The starting design was an antibody Fv, docked through loops of both chains on a largely helical, acidic face of a carrier domain-containing protein from Pseudomonas. All structures and binding changes were predicted by computer, not measured at the bench.

Target sequence: MSQQQIAQWLREHLAGLLKLDLAQVDSALAFDEYGVASRDAVGMIGELGEWLERELDPALVYDYPSIDELSNHLSTLTRAEP

Starting design, numbered sequentially along each chain: VH: QVQLLESGGGLVQPGGSLRLSCAASGFTFSDYAMSWVRQAPGKGLEWVSGIRNNGGATYYADSVKGRFTISRDNSKNTLYLQMNSLRAEDTAVYYCARNLTPGSTSRIFAYWGQGTLVTVSS VL: QSVLTQPPSASGTPGQRVTISCSGSSSNGVSLDISWYQQLPGTAPKLLIYKDDQRPSGVPDRFSGSKSGTSASLAISGLQSEDEADYYCSAMDLILDALVFGGGTKLTVL

Structure prediction before any mutation:
Amino acid sequence: MSQQQIAQWLREHLAGLLKLDLAQVDSALAFDEYGVASRDAVGMIGELGEWLERELDPALVYDYPSIDELSNHLSTLTRAEP
Amino acid sequence: QVQLLESGGGLVQPGGSLRLSCAASGFTFSDYAMSWVRQAPGKGLEWVSGIRNNGGATYYADSVKGRFTISRDNSKNTLYLQMNSLRAEDTAVYYCARNLTPGSTSRIFAYWGQGTLVTVSS
Amino acid sequence: QSVLTQPPSASGTPGQRVTISCSGSSSNGVSLDISWYQQLPGTAPKLLIYKDDQRPSGVPDRFSGSKSGTSASLAISGLQSEDEADYYCSAMDLILDALVFGGGTKLTVL
Repeated sequence: MSQQQIAQWLREHLAGLLKLDLAQVDSALAFDEYGVASRDAVGMIGELGEWLERELDPALVYDYPSIDELSNHLSTLTRAEP
Repeated sequence: QVQLLESGGGLVQPGGSLRLSCAASGFTFSDYAMSWVRQAPGKGLEWVSGIRNNGGATYYADSVKGRFTISRDNSKNTLYLQMNSLRAEDTAVYYCARNLTPGSTSRIFAYWGQGTLVTVSS
Repeated sequence: QSVLTQPPSASGTPGQRVTISCSGSSSNGVSLDISWYQQLPGTAPKLLIYKDDQRPSGVPDRFSGSKSGTSASLAISGLQSEDEADYYCSAMDLILDALVFGGGTKLTVL
């Protein structure tokens, strides 16, 4: 998965979660600055892991707290897959 | 190198207010999330409150919600804790703590101040 | 809210290996990574271990961390008299968006 594919998935997820148009999603803004509840952020990581077919650490949302940061990080992990 | 220096502790009556400050130096303050952690005399550590590096999100333990307000002034390299409606159980040493990783709110505290004592007693 | 349980005390003699356990129970959250802090008498806490088993720069390798399931351990090998301190584990409660500390373990070096 490329960074752009992961970022697009995240944008669509957040838009649905927050009832926003895709154009309203700022990929640089932190999830907690949107007011995303911690439960929903953890759930998002779980669903993203299912889509990537990879078990993801829920703590990723705290270390990589925006679409840009998280998608960049995850794209480096998926490139390194065996 | 990294220094965190708390101030503003003291003796206050129940129901009173106090404002703590933490002066930071030796690092780019605006890159790091910060927290307050307290320790009642003879007791363990209790996380109190945290704030994102840019101040755009704040977090509170249930025991202080509605009474305490965390804030920061990145132009002055200073973290604050406004404590209102103080109770005897708020008596503790209050530590300023810096997160390990820039931009992270994971609450792994690589650096701590020396603490400032708050005593709430009638 | 998550609860991290540590034994209230532990002891050993110089040169021995001691372990301190940290077990979690939670009705509503998944424990993230475990961190460990050392607090020498009269001082601020110091980070020993983060993300279960990582040592920050300057922490000797005789301190090690591990986690299995909901239980974590701090091991101190080659015990020294200066290791006499209180030790705390911590983890995020992802549901409450809060940090939880264990109750602490007082380590005595005999």

Heavy Arg52 formed a salt bridge with target Asp32 and lay against target Ala30, Glu33 and Pro65. Heavy Ala57 and Tyr59 also met Asp32, while heavy Asn54 hydrogen-bonded to Glu33. Heavy Ser104, Thr105 and Ser106 made hydrogen bonds along target Tyr62 and Asp63, and light Lys51 paired with that aspartate. Light Met92 and Leu94 leaned on target Tyr62, light Leu32 covered target Pro58, light Asp97 bonded to target Ser38, and light Asp33 sat near target Asp57. This design was the first template.

Mutating light leucine 32 to aspartate was predicted to impair binding severely. The leucine had rested on target Pro58, and the variant found no reliable placement. A new carboxylate near target Asp57 was probably repelled.

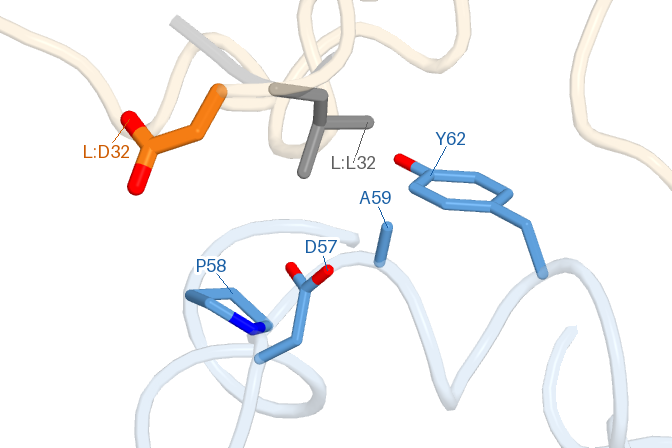
Light leucine 32 to aspartate, overlaid on the template's pose, with the old side chain gray, the new one orange, and target Asp57, Pro58, Ala59 and Tyr62 blue. In every panel, a dashed line is a polar contact in that particular model; a bond that most other predictions lack is treated as absent in the text.

With heavy arginine 52 to proline, the modelled interaction became far weaker. No dependable complex emerged. Proline has neither the charge to pair with target Asp32 nor arginine's reach toward target Pro65, and it may also have distorted CDR-H2.

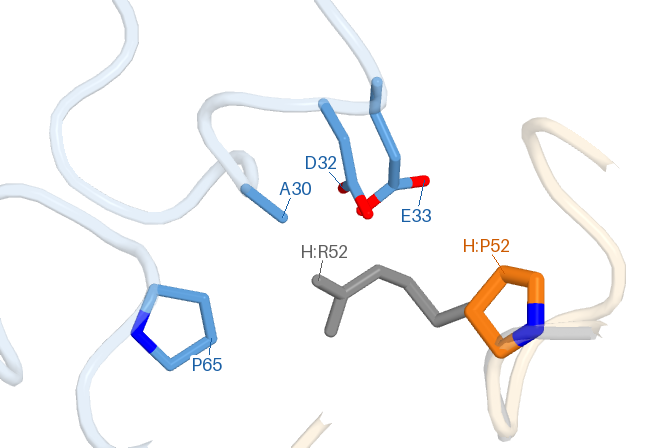
Heavy arginine 52 to proline, overlaid on the template's pose beside target Ala30, Asp32, Glu33 and Pro65.

Heavy tyrosine 59 to lysine, together with heavy serine 104 to lysine, greatly impaired predicted binding. The tyrosine had hydrogen-bonded to target Asp32, and the serine to target Asp63 and the Tyr62 backbone. The variant's position was uncertain, and neither mutation could be blamed alone. Positive charge apparently did not replace well-placed hydrogen bonds, even on an acidic surface.

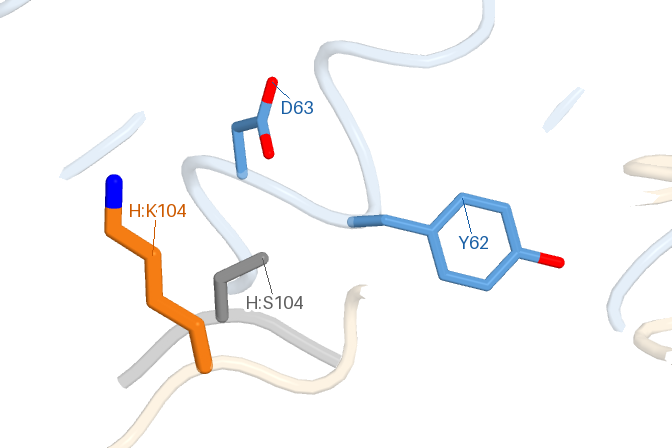
Heavy serine 104 to lysine, with target Tyr62 and Asp63.

Changing light methionine 92 to tyrosine made the modelled interaction much weaker. The flexible methionine had fitted against target Tyr62, whereas the variant did not dock convincingly. A rigid aromatic ring may have been too bulky there.

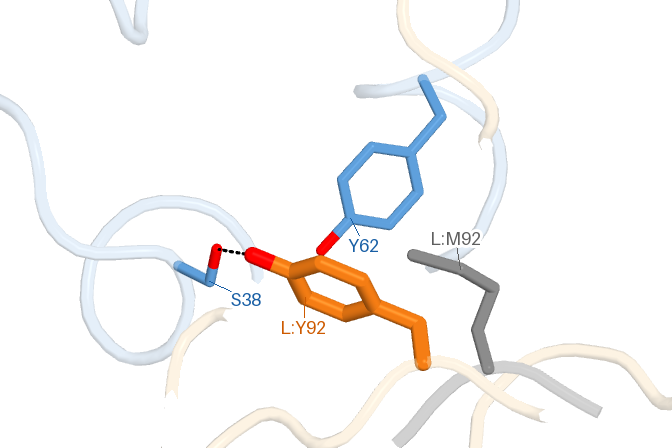
Light methionine 92 to tyrosine, near target Ser38 and Tyr62.

Heavy arginine 52 to isoleucine was predicted to impair binding sharply, and left the binding mode unresolved. A short, branched hydrocarbon presumably could not stand in for the long side chain and its salt bridge to target Asp32.

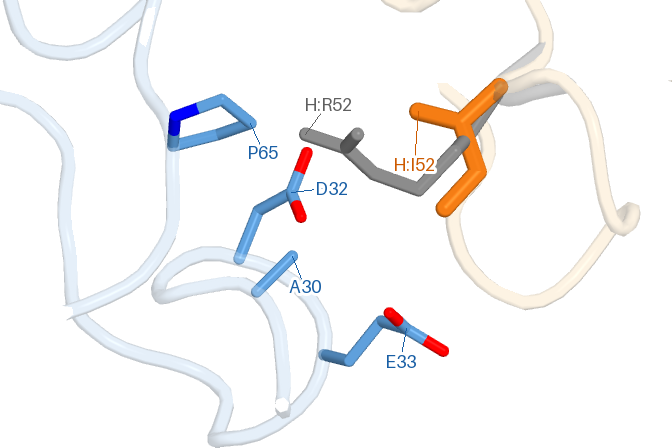
Heavy arginine 52 to isoleucine, superimposed on the template's pose with target Ala30, Asp32, Glu33 and Pro65.

For heavy glycine 103 to proline, predicted binding fell steeply, with no trustworthy arrangement of the partners. The glycine had only grazed target Tyr62 and Pro65, so lost contacts explained little. Proline's restricted backbone may have reshaped CDR-H3 just ahead of its hydrogen-bonding residues.

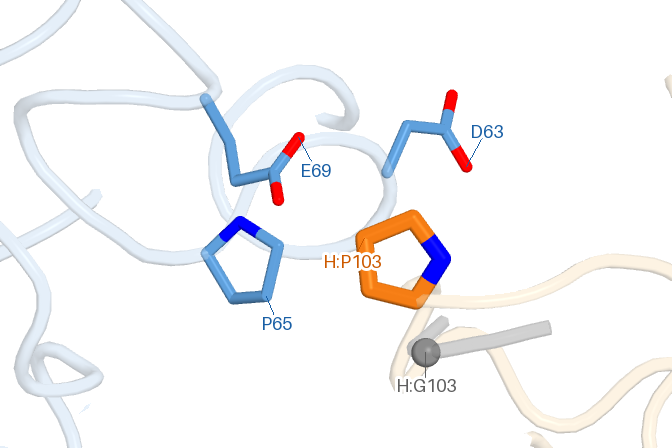
Heavy glycine 103 to proline, with target Asp63, Pro65 and Glu69.

Heavy asparagine 54 to threonine was predicted to improve binding. Both residues hydrogen-bonded to target Glu33, and elsewhere light Leu32 lost its packing against target Pro58. The contacts did not explain the gain, though the less flexible threonine may have held its donor more steadily toward the carboxylate. This variant became the template.

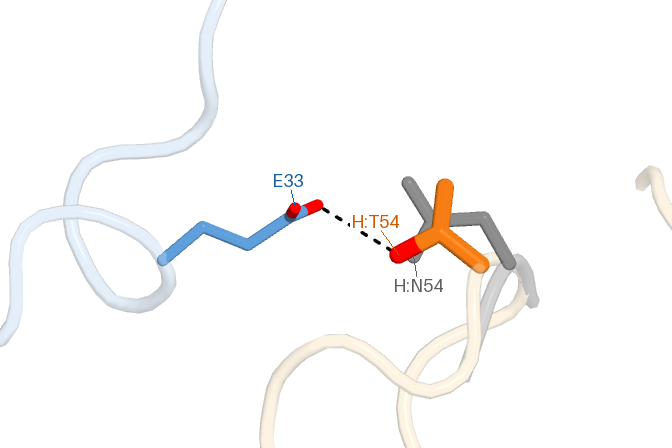
Heavy asparagine 54 to threonine, beside target Glu33.

The modelled interaction weakened with heavy tyrosine 59 to serine. Tyrosine had both pressed against target Asp32 and hydrogen-bonded to it, while serine made no lasting target contact. The hydroxyl seemed to need the ring to carry it within reach.

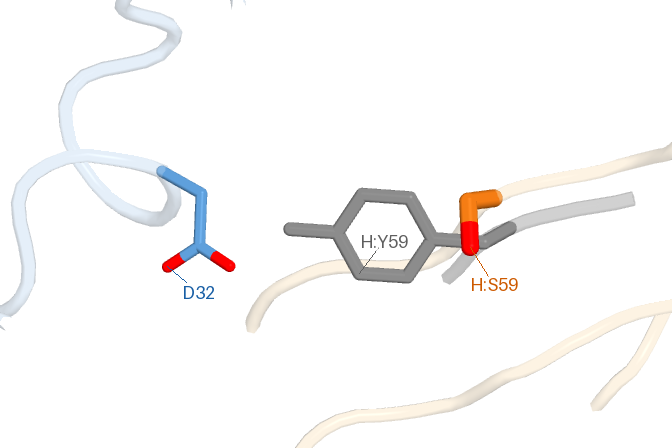
Heavy tyrosine 59 to serine, with target Asp32.

Mutating heavy arginine 52 to lysine caused a large loss of predicted binding. In the template, arginine lay across target Ala30, Asp32, Glu33 and Pro65; with lysine, the antibody could not be placed reliably. Since lysine kept the charge yet fared like proline and isoleucine, the broad, flat guanidinium group and its hydrogen-bond geometry probably mattered.

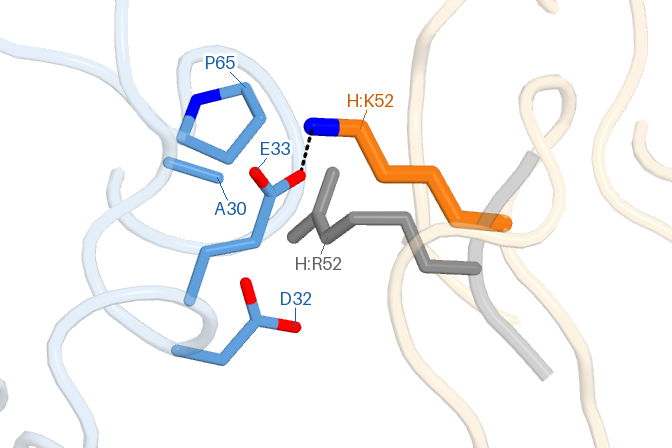
Heavy arginine 52 to lysine, with target Ala30, Asp32, Glu33 and Pro65.

Combining heavy threonine 101 to aspartate with light aspartate 33 to histidine strengthened the modelled interaction. Light Asp33 had faced the like charge of target Asp57, whereas histidine hydrogen-bonded to that residue and rested against it. Heavy residue 101 went from no stable contact to holding a negative charge near target Asp63. The histidine's chemistry looked more favorable, but this variant could not separate the two effects. Both mutations entered the template.

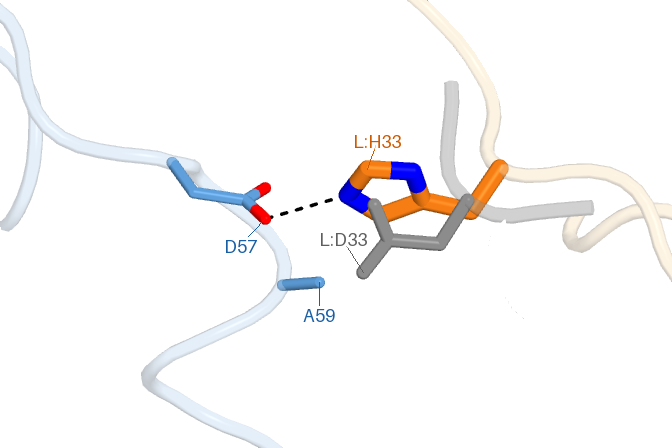
Light aspartate 33 to histidine, near target Asp57 and Ala59.

Heavy alanine 57 to glycine, paired with heavy threonine 105 to serine, was predicted to impair binding greatly. Glycine gave up alanine's packing against target Asp32, and heavy Arg52 lost its packing there too. Serine kept the backbone hydrogen bond to target Tyr62 and added packing. Light Leu94 and Ile95 gained contacts, and heavy Asp101 no longer sat close to target Asp63, but none of this compensated. A looser fit around target Asp32 was one possible cause, although neither mutation was tested alone.

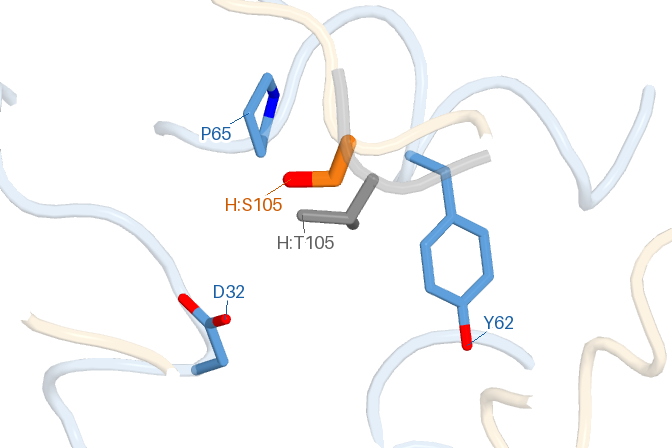
Heavy threonine 105 to serine, with target Asp32, Tyr62 and Pro65.

With light methionine 92 to valine, predicted binding improved. Valine still lay against target Tyr62, and light Leu94 gained contact with target Pro58 and Ala59, while heavy Ser106 lost its hydrogen bond to target Asp63. Given the earlier tyrosine result, a compact hydrophobic side chain may have let CDR-L3 settle closer. The valine was carried forward in the template.

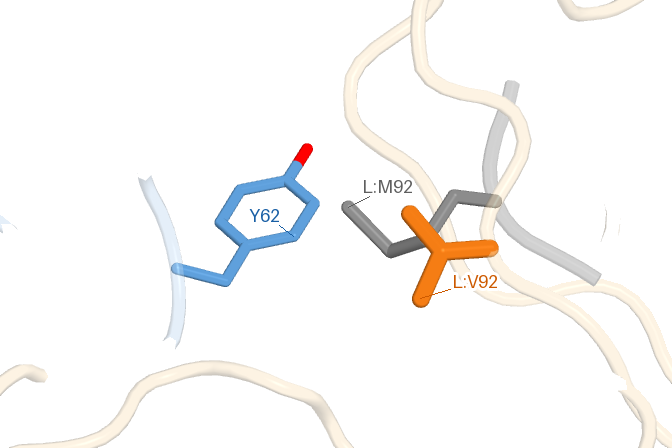
Light methionine 92 to valine, beside target Tyr62.

Light histidine 33 to valine left the modelled interaction far weaker. The hydrogen bond and close fit with target Asp57 disappeared, and valine merely brushed target Asp57 and Ala59. A new contact between light Ile95 and target Val42 did not offset this. Avoiding a negative charge was apparently not enough, and the histidine itself seemed to contribute.

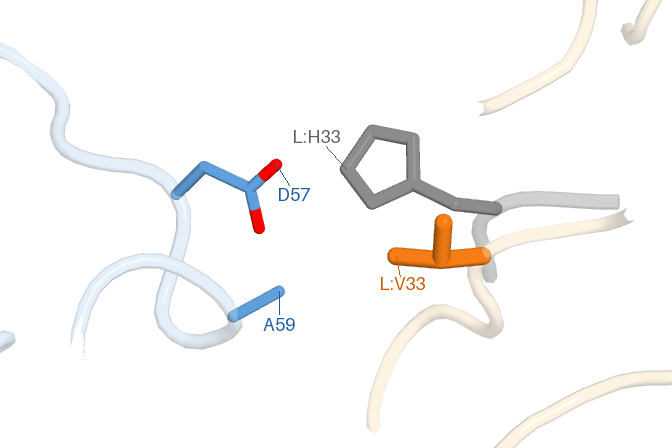
Light histidine 33 to valine, with target Asp57 and Ala59.

Changing heavy serine 104 to tryptophan was predicted to impair binding severely, and yielded no credible docking. Serine's small hydroxyl had linked the target Tyr62 backbone and Asp63. The indole probably could not fit that space, a reading consistent with the earlier double variant that put lysine here.

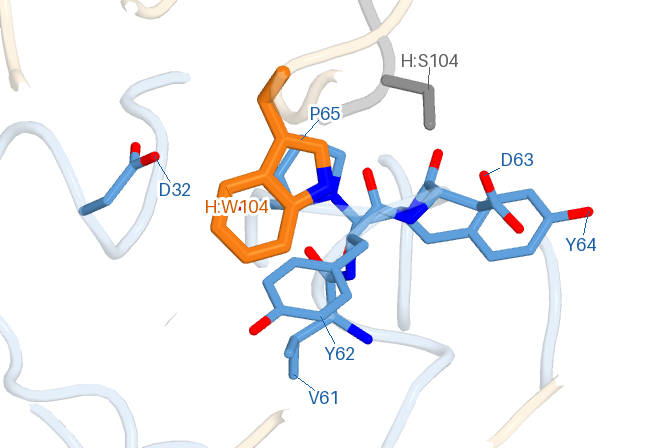
Heavy serine 104 to tryptophan, overlaid on the template's pose with target Asp32 and Val61 through Pro65.

Heavy threonine 105 to asparagine weakened the modelled interaction. The backbone hydrogen bond with target Tyr62 survived, but light Leu94 lost its contact with target Ala59. The unchanged local contact offered no explanation, and the side chain may have acted indirectly on how the loops sat.

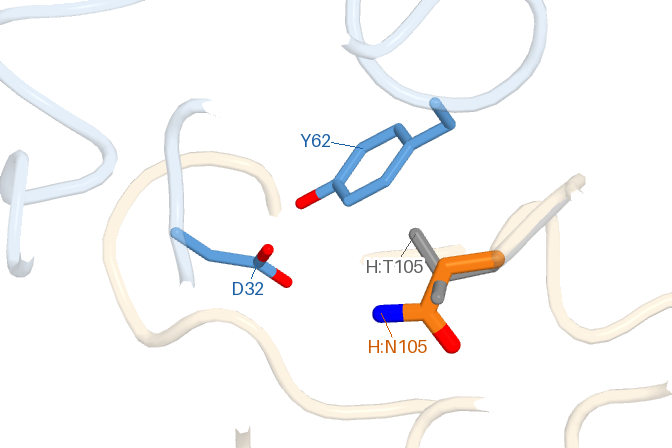
Heavy threonine 105 to asparagine, near target Asp32 and Tyr62.

With heavy glycine 56 to serine, predicted binding dropped sharply. Glycine had scarcely reached target Asp32 and Glu33, while serine hydrogen-bonded to Glu33 and lay against it, so the contacts did not account for the loss. The CDR-H2 turn may have needed a backbone shape that glycine adopts most easily.

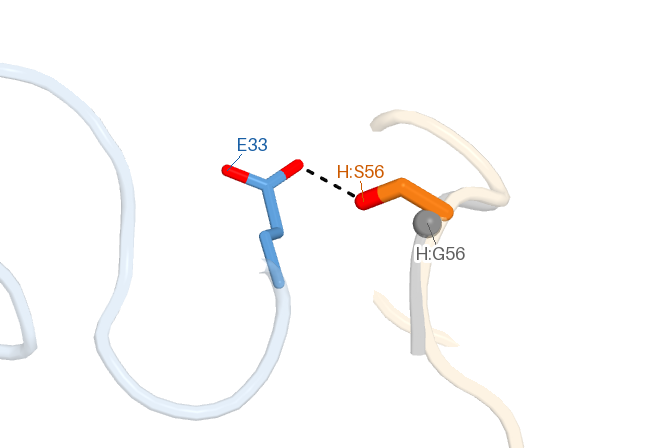
Heavy glycine 56 to serine, beside target Glu33.

The best design carried heavy asparagine 54 to threonine, heavy threonine 101 to aspartate, light aspartate 33 to histidine and light methionine 92 to valine. Its predicted binding was far better than that of the starting design, and its interface was modelled with confidence.

Final design: VH: QVQLLESGGGLVQPGGSLRLSCAASGFTFSDYAMSWVRQAPGKGLEWVSGIRNTGGATYYADSVKGRFTISRDNSKNTLYLQMNSLRAEDTAVYYCARNLDPGSTSRIFAYWGQGTLVTVSS VL: QSVLTQPPSASGTPGQRVTISCSGSSSNGVSLHISWYQQLPGTAPKLLIYKDDQRPSGVPDRFSGSKSGTSASLAISGLQSEDEADYYCSAVDLILDALVFGGGTKLTVL

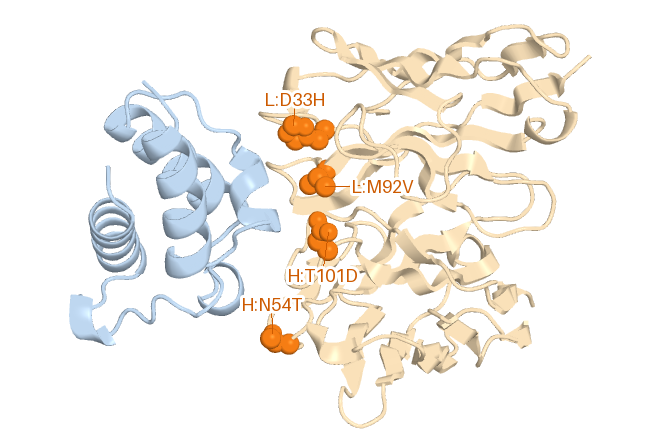
The whole final complex, with the target pale blue, the binder pale orange and the side chains that differ from the start as orange spheres.

Overall, the predictions favored meeting this target's acidic residues with precisely shaped partners. Around target Asp32 and Glu33, that meant arginine at heavy 52, salt-bridged to both in the final model, with threonine at heavy 54 and tyrosine at heavy 59 supplying hydrogen bonds. Target Asp57 was best served by a side chain that could both bond and pack, histidine at light 33. Target Asp63 was held by a small hydroxyl at heavy 104 and by light Lys51, which was never varied; the value of nearby heavy Asp101 remained unresolved. Around target Tyr62, the preferred arrangement was a backbone hydrogen bond from heavy Thr105 and compact hydrophobic packing from light Val92, alongside light Leu94.

The predictions disfavored bulk at light 92 or heavy 104, acidic light-chain residues facing target Asp57, and the substitutions tried at heavy Gly56 and Gly103. Neither a matching charge nor an extra contact was enough by itself to improve modelled binding.